Researcher: The target is aspartate racemase: MIGILGGMGTQAGLDFCNKLAMLNRGKSDQEYPLFMLYNKSNIPGRPESIGVQTKSLSTIPRNSKNTKKYNRVLKSLLDGCKSLEKSGCKFIVIPCNTAHYWYEDLRKKIKIPIINMPKEVFIQTKKSCKKNSKIGLLATEGTLKTEIYDKIFKKDYVLIKPLSNLQTSSVNKTIKHVKMGNIKLAEKTIKPAIKYLIKQKCKKIILGCTEIPIAIFAYKSLQNAKVSKLYLDPNLILANSCMAKYKK

The starting design is a 70-residue minibinder: MLRFEFRIRRRDGERPRFVLTFDPRTRIWRLTIEGVSPRGRFPFIIYFETDNFPFLLRDFLLLYRMFILN

Backbone model:
Amino acid sequence: MIGILGGMGTQAGLDFCNKLAMLNRGKSDQEYPLFMLYNKSNIPGRPESIGVQTKSLSTIPRNSKNTKKYNRVLKSLLDGCKSLEKSGCKFIVIPCNTAHYWYEDLRKKIKIPIINMPKEVFIQTKKSCKKNSKIGLLATEGTLKTEIYDKIFKKDYVLIKPLSNLQTSSVNKTIKHVKMGNIKLAEKTIKPAIKYLIKQKCKKIILGCTEIPIAIFAYKSLQNAKVSKLYLDPNLILANSCMAKYKK
Amino acid sequence: MLRFEFRIRRRDGERPRFVLTFDPRTRIWRLTIEGVSPRGRFPFIIYFETDNFPFLLRDFLLLYRMFILN
């Protein structure tokens, strides 16, 4: 049984489940594993708990108070992962980019494997991109400040992010529009950030927040999206990795 | 404990099982859904768990739109 820790947000977890199901369309039911989604919506906010202060000239340091906020999120993530482990899951996936800030501490205390989504994105990038290629990253400010992609990619690739003004006016606003249900507006609002990354000659663009694929593919069904060779969708990559791991 | 059990018929003819519970000791709402994935044949179990009933309703509506209606 595949364990899925969702609720960060709920839309991201359900998006992952849908992608997992669609990858196996038209195959025999005997070939498909049971999945369990634990949608734990009471997990504390990740951006506020990583010691990031977006308006201050200073970053909140990792001291006793920041350690307390870090540990509140960690305990809730552990509770979710332990529930999936106790339910007989073979391994766990977490369809939330920012939650991978806690990956190493989770892995230490959970006996079954946890798939590292940013690492799976990196593995996929290596299949199609030469060393030192430019790779775009579209994400929340919280995810960017965790450096979860940077730490994995920096030895092999040049990670390109939108300029600070484009992060605010394009990426952050797009995420807000998707959350509010303004999908047409989100599709228009993301274009400047994408255009910038294309102009920087990025070979691939990591869609490091689940709202971003929703904005880009606004009117297309998940199936009718010819998977653009430009975009790296972490939930889709995670779903493929999940199926490959289950079959082994 | 309050407990409600029901099924919703999908357009593909599947009838996923829904169990809603509320535990007054913990004040936790749980919605458990068991079925087969839309258009695939992927058996699933989904747990929504929260101490906030409006969040449960929001999450159920998201699931209904994205996963049940398809």

How does it sit?

Modeller: The structures and outcomes here are all computed, with no experimental confirmation. The binder's fourth strand, Pro43 to Glu49, pairs through backbone hydrogen bonds with target Phe35, Leu37 and Asn39. Its helix lies against target Thr10, Leu14, Asp15 and Cys17, while its loop residue Phe42 rests among target residues including Ala21, Tyr32 and Phe35. Each step is compared with the incumbent, the best design so far.

Researcher: Binder Ile46 rests against target Leu37. What is the expected binding outcome of I46Y?

Modeller: Probably greatly diminished binding. The variant cannot be placed reliably on the target. A bulky, polar-tipped ring may not fit where isoleucine sits.

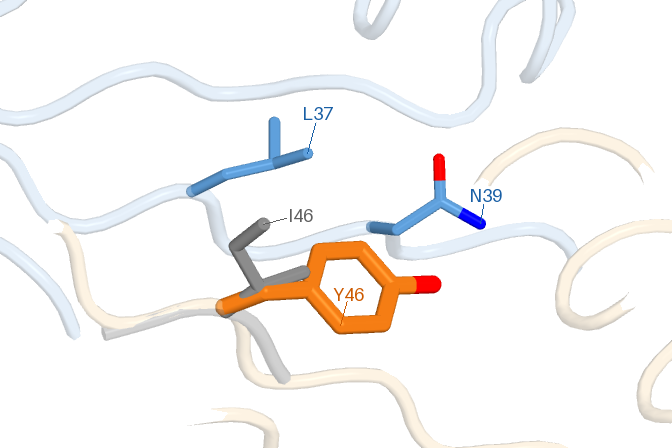
I46Y, overlaid on the earlier pose, with the old side chain gray, the new one orange, and target Leu37 and Asn39 blue. In every panel, a dashed line is a polar contact in that particular model; the text follows the consensus of the predictions, so the two can differ.

Researcher: Binder Phe48 touches target Asn39, and binder Asp59 hydrogen-bonds to target Thr10 and Asn39. Would F48S with D59H tighten or loosen the grip?

Modeller: Loosen it sharply, by prediction. No dependable pose emerges. Lost aromatic packing or disrupted hydrogen bonds could each be responsible.

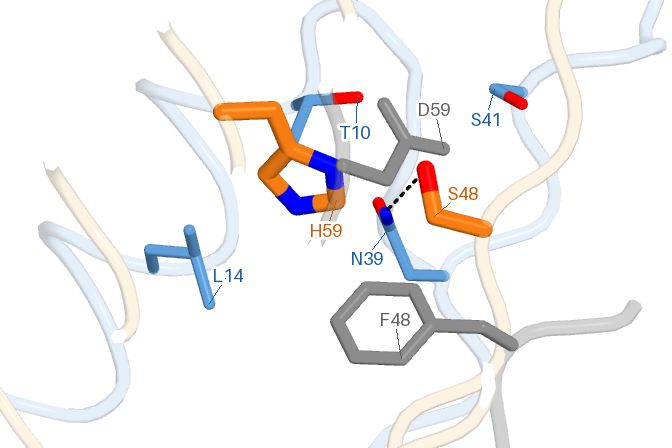
F48S and D59H with target Thr10, Leu14, Asn39 and Ser41.

Researcher: Binder Tyr47 lies against target Met36 and Tyr38. Imagine a version differing only by Y47I. How would its affinity compare?

Modeller: Much higher predicted affinity, making it the incumbent. Ile47 keeps those contacts and the backbone pairing. The binder's helix gains contacts with target Gln11 and Asn18, while its loop loses some with target Arg25 and Tyr32. Isoleucine is compact and favors strands, so it may let the binder settle better.

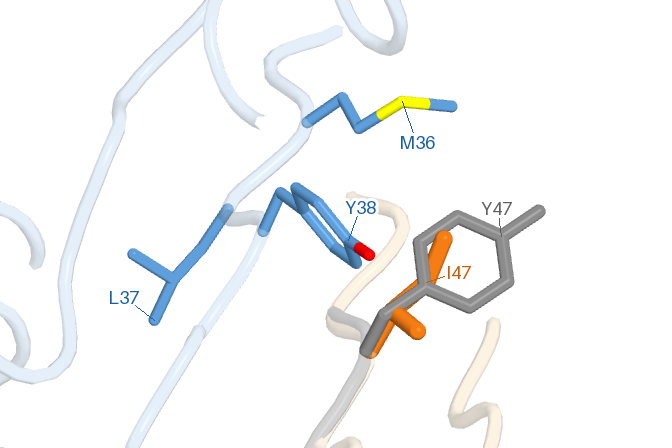
Y47I with target Met36, Leu37 and Tyr38.

Researcher: Binder Pro43 sits against target Tyr32 and Leu34, and binder Asp59 bonds to target Thr10 and Asn39. What is expected of P43F with D59N?

Modeller: Much weaker predicted binding. Phe43 keeps proline's neighbours and adds a backbone bond to target Pro33, while Asn59 loses the bond to target Asn39. Losing that bond or proline's rigidity may outweigh the added contacts.

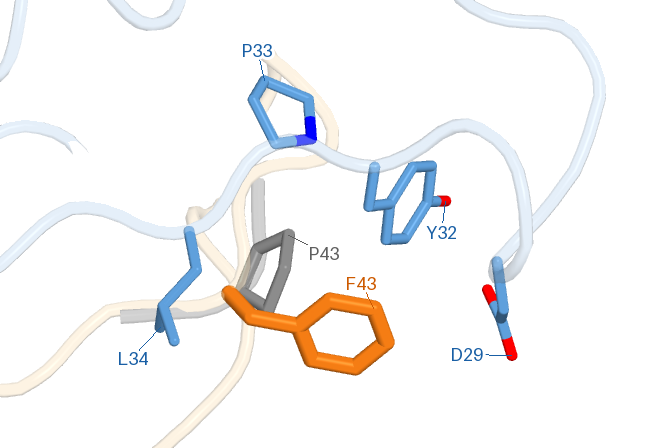
P43F with target Asp29, Tyr32, Pro33 and Leu34.

Researcher: Val36, on the binder's third strand, has no consistent target contact. Would V36P tighten or loosen the grip?

Modeller: It is predicted to loosen it greatly, leaving no reliable placement. Proline lacks a backbone amide hydrogen, so it may disrupt the binder's own sheet.

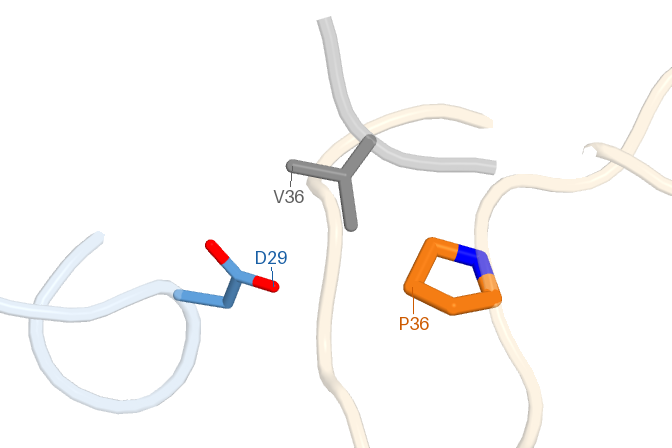
V36P, overlaid on the earlier pose, with target Asp29.

Researcher: Imagine V36F instead, at that same noncontacting valine. How would affinity compare?

Modeller: Lower than the incumbent's, as computed. Phe36 makes no lasting target contact either, and binder Ile46 loses touch with target Phe35. The effect is presumably indirect, through the binder's own packing.

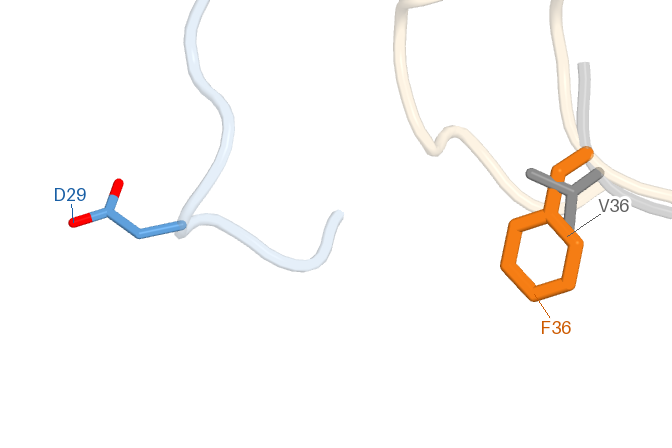
V36F with target Asp29.

Researcher: Binder Phe44 and Ile46 both contact target Phe35, with Ile46 also reaching target Leu37. Binder Asn70 grazes target Asn18. What is expected of F44L, I46T and N70F together?

Modeller: Probably far poorer binding, with no trustworthy pose predicted. Thinning the hydrophobic cover over the target's strand is a plausible cause, though no mutation is isolated.

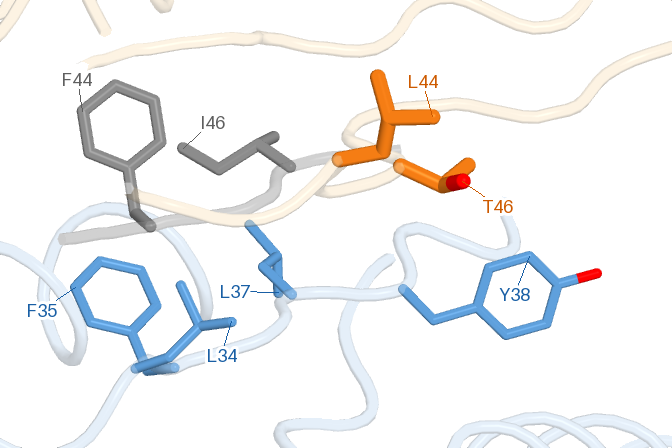
F44L and I46T, overlaid on the earlier pose, with target Leu34, Phe35, Leu37 and Tyr38.

Researcher: Binder Pro43 meets target Tyr32 and Leu34, Ile45 meets target Leu34 and Met36, and Asp59 bonds to target Thr10 and Asn39. Would P43V, I45T and D59T tighten or loosen the grip?

Modeller: Loosen it severely, in the prediction. The variant finds no convincing position. Polar threonine may suit the greasy patch beside position 45 poorly, but either other mutation could contribute.

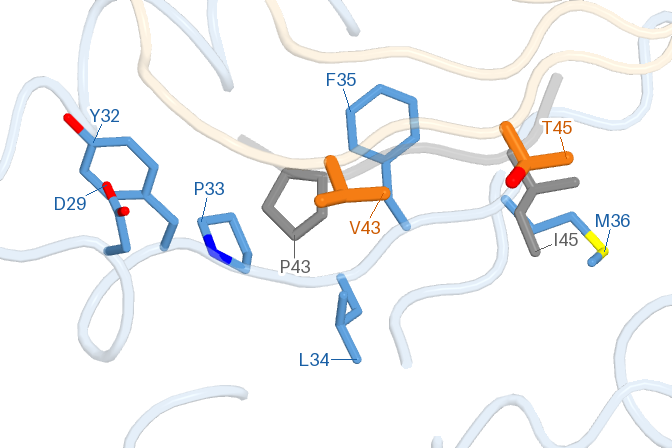
P43V and I45T with target Tyr32, Pro33, Leu34, Phe35 and Met36.

Researcher: Suppose only I45F is made, where isoleucine touches target Leu34 and Met36. How would affinity compare?

Modeller: Far lower modelled affinity. Phe45 keeps the backbone bonds and target Met36 but loses target Leu34, which binder Phe42 now touches. A flat ring seems to fit here less well than a branched aliphatic side chain.

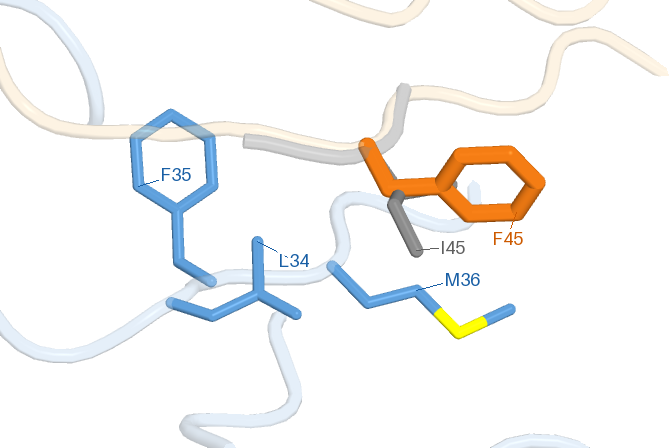
I45F with target Leu34, Phe35 and Met36.

Researcher: Binder Gly40 skims target Ala21, Asn24 and Arg25, and binder Phe67 lies against target Cys17, Asn18 and Phe35. What is the expected outcome of G40K with F67L?

Modeller: Diminished binding is expected. The new lysine only brushes target Tyr32, and Leu67 scarcely reaches target Asn18. Binder Met66 loses contacts too, although binder Glu49 gains a salt bridge to the target's Lys40. The helix may sit less snugly, or the loop may miss glycine's flexibility.

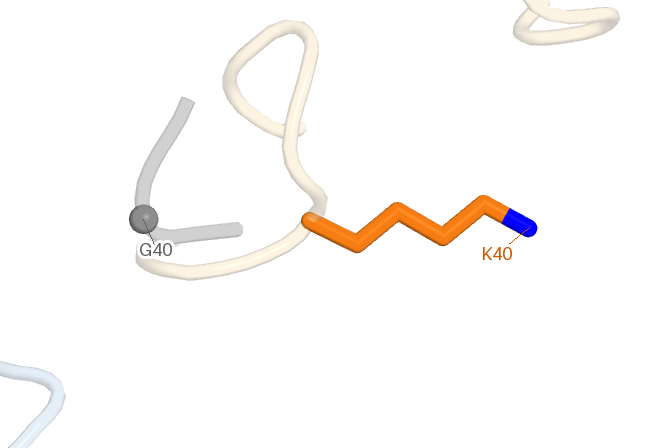
G40K, with the old binder overlaid on the new pose and no target residue near enough to draw.

Researcher: Binder Glu49 hydrogen-bonds to target Tyr38 and pairs with the backbone of target Asn39. Would E49K tighten or loosen the grip?

Modeller: The computed grip is much looser, with no credible pose. Lysine cannot accept a hydrogen bond as glutamate's side chain does, and target Lys40 may repel it.

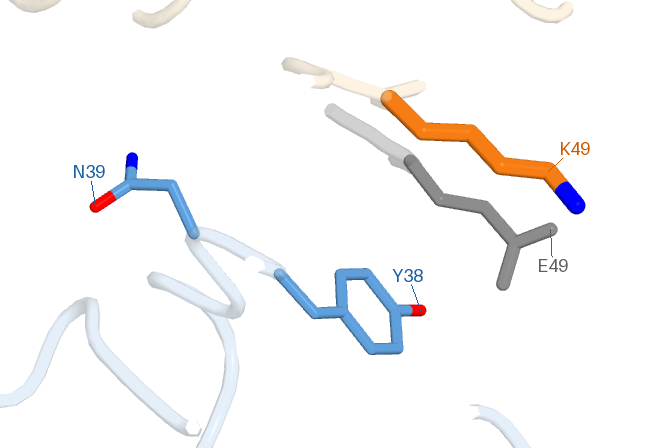
E49K with target Tyr38 and Asn39.

Researcher: Binder Phe42 nestles among target Ala21, Asn24, Tyr32, Pro33, Phe35 and Met243, and binder Leu63 touches target Leu14. With F42T and L63F, how would affinity compare?

Modeller: Higher predicted affinity, and both mutations carry forward. Thr42 keeps target Ala21 and Phe35 and hydrogen-bonds to target Asn24. Binder Phe63 and Phe67 both meet target Leu14. The polar bond or fuller helix packing could explain the gain.

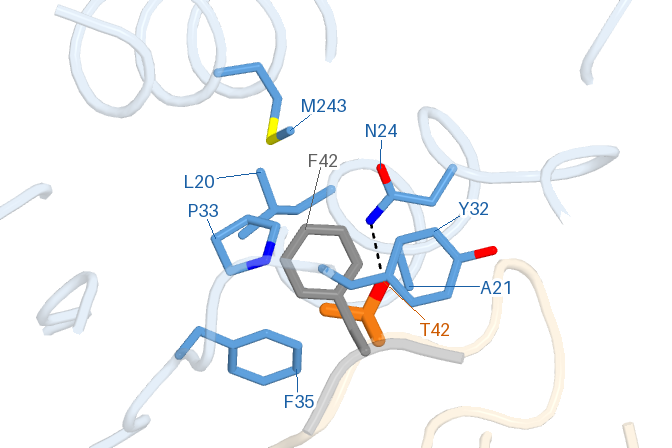
F42T with target Ala21, Asn24, Tyr32, Phe35 and Met243.

Researcher: Binder Arg39 touches target Met22 and lies near the similarly charged target Arg25. What is expected of R39G?

Modeller: Predicted binding is about unchanged, so the incumbent stays. Gly39 merely grazes target Arg25. Relief from repulsion may offset the lost packing.

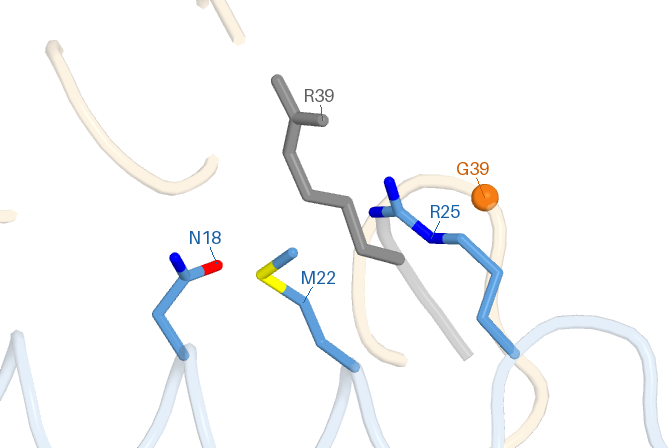
R39G with target Asn18, Met22 and Arg25.

Researcher: Binder Arg41 contacts target Tyr32, Ile47 contacts target Met36 and Tyr38, and Glu49 bonds to target Tyr38 and Asn39. Would R41K, I47L and E49N tighten or loosen the grip?

Modeller: Loosen it, as modelled. Lys41 hardly reaches target Tyr32, Leu47 loses target Met36, and Asn49 still bonds to target Tyr38 but drops the backbone pairing. These small losses probably add up.

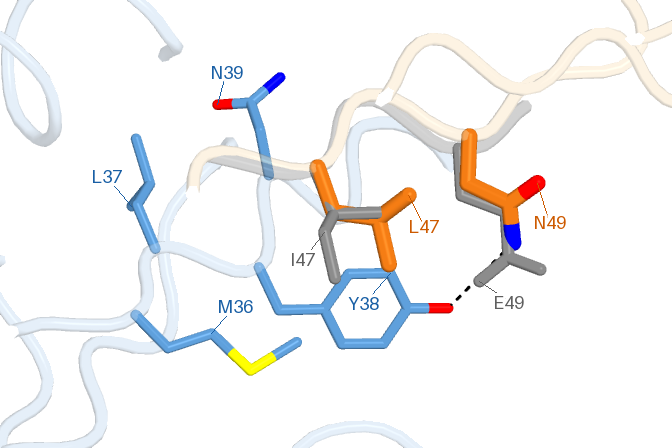
I47L and E49N with target Met36, Leu37, Tyr38 and Asn39.

Researcher: Binder Pro43 now rests against target Tyr32, Pro33 and Leu34. Imagine P43Y alone. How would affinity compare?

Modeller: Much lower, by prediction. Tyr43 keeps target Tyr32 and the backbone bond but loses the other packing, and the binder's loop makes new contacts with target Asp29. Proline's compact ring may hold the entry to the strand in a shape that a large aromatic disturbs.

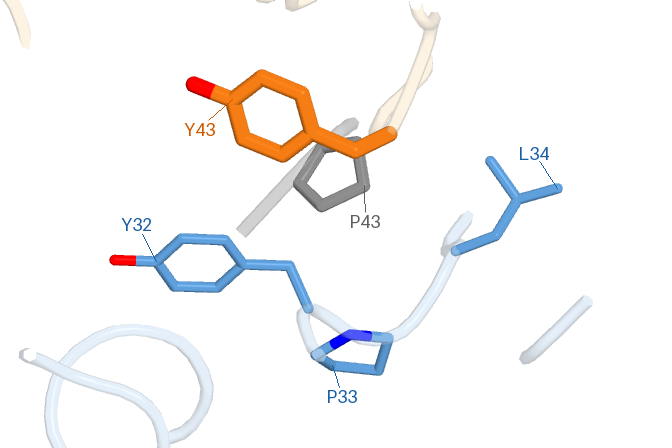
P43Y with target Tyr32, Pro33 and Leu34.

Researcher: Binder Phe48 touches target Leu14 and Asn39, Phe55 touches target Ser41, and Asp59 bonds to target Thr10 and Asn39. What is expected of F48Q, F55V and D59I?

Modeller: Greatly diminished predicted binding. Gln48 bonds to target Asn39 and Ser41 but leaves target Leu14, Val55 makes little contact, and Ile59 loses aspartate's hydrogen bonds. Binder Glu49 also loses its backbone pairing. The new bonds apparently cannot repay these combined losses.

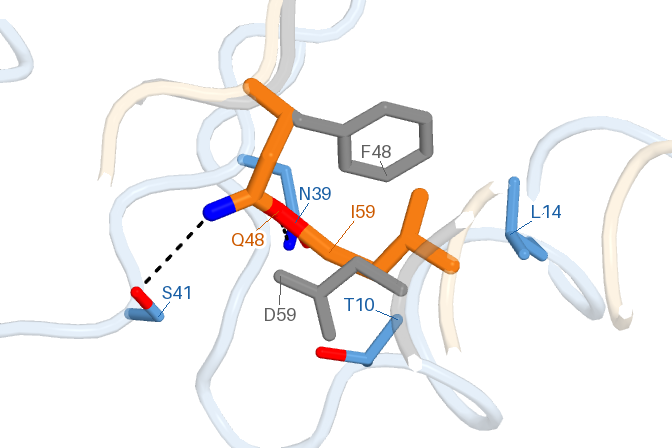
F48Q and D59I with target Thr10, Leu14, Asn39 and Ser41.

Researcher: Binder Ser37 brushes target Ala21, while Phe55 and Asp59 have the contacts just described. Would S37A, F55Q and D59Q tighten or loosen the grip?

Modeller: Tighten it, by prediction, giving a new incumbent. Ala37 and Gln55 only skim the target. Gln59 bonds to target Thr10 and Ser41, and binder Glu49 gains a backbone bond to that serine. Glutamine's longer reach may help, though the three mutations cannot be separated.

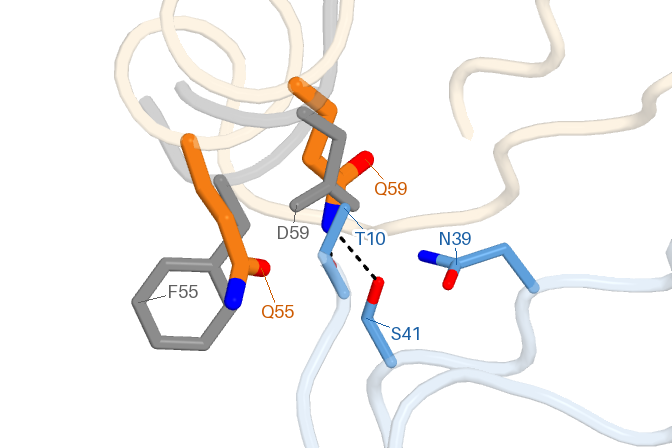
F55Q and D59Q with target Thr10, Asn39 and Ser41.

Researcher: Binder Thr42 meets target Ala21 and Phe35, Ile47 meets target Met36 and Tyr38, and Phe67 meets target Cys17 and Asn18. With T42R, I47V and F67L, how would affinity compare?

Modeller: Far lower computed affinity. Arg42 trades target Phe35 for Tyr32, Val47 loses target Met36, and Leu67 keeps phenylalanine's neighbours. Binder Ile45 also loses target Leu34, so poorer packing along the strand is a likely contributor.

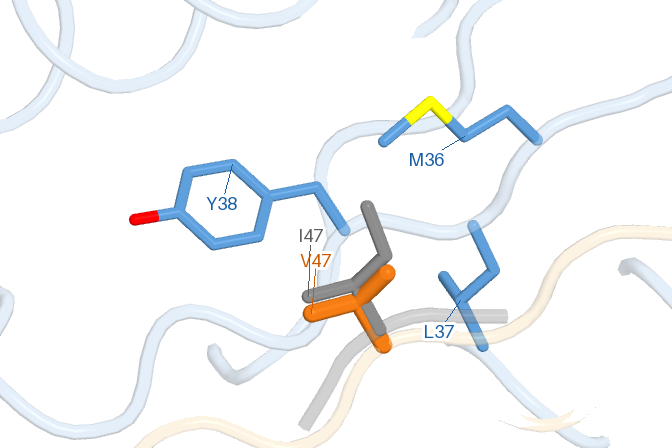
I47V with target Met36, Leu37 and Tyr38.

Researcher: Which design ranks best overall?

Modeller: The one carrying S37A, F42T, Y47I, F55Q, D59Q and L63F, with a confidently modelled interface and far better predicted binding than the start: MLRFEFRIRRRDGERPRFVLTFDPRTRIWRLTIEGVAPRGRTPFIIIFETDNFPQLLRQFLLFYRMFILN

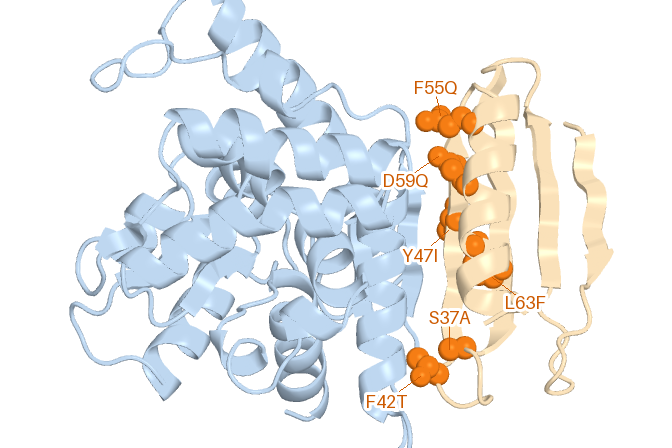
The final complex, with the target pale blue, the binder pale orange and side chains that differ from the start as orange spheres.

Researcher: What does this target want from a binder?

Modeller: The predictions favor a strand paired with target Phe35 through Asn39. On the binder, that means proline at 43, isoleucines at 45 and 47 against target Leu34, Met36 and Tyr38, isoleucine at 46, and glutamate at 49 to bond with target Tyr38.

With less certainty, because these mutations come in groups, they favor phenylalanines at binder positions 44, 48 and 67, threonine at 42 together with phenylalanine at 63, and a polar side chain such as glutamine at 59, reaching target Thr10 and Ser41.

They disfavor large aromatics at binder positions 43, 45, 46 and 47, lysine at 49, and proline or phenylalanine in place of Val36, even though that valine has no consistent contact with the target.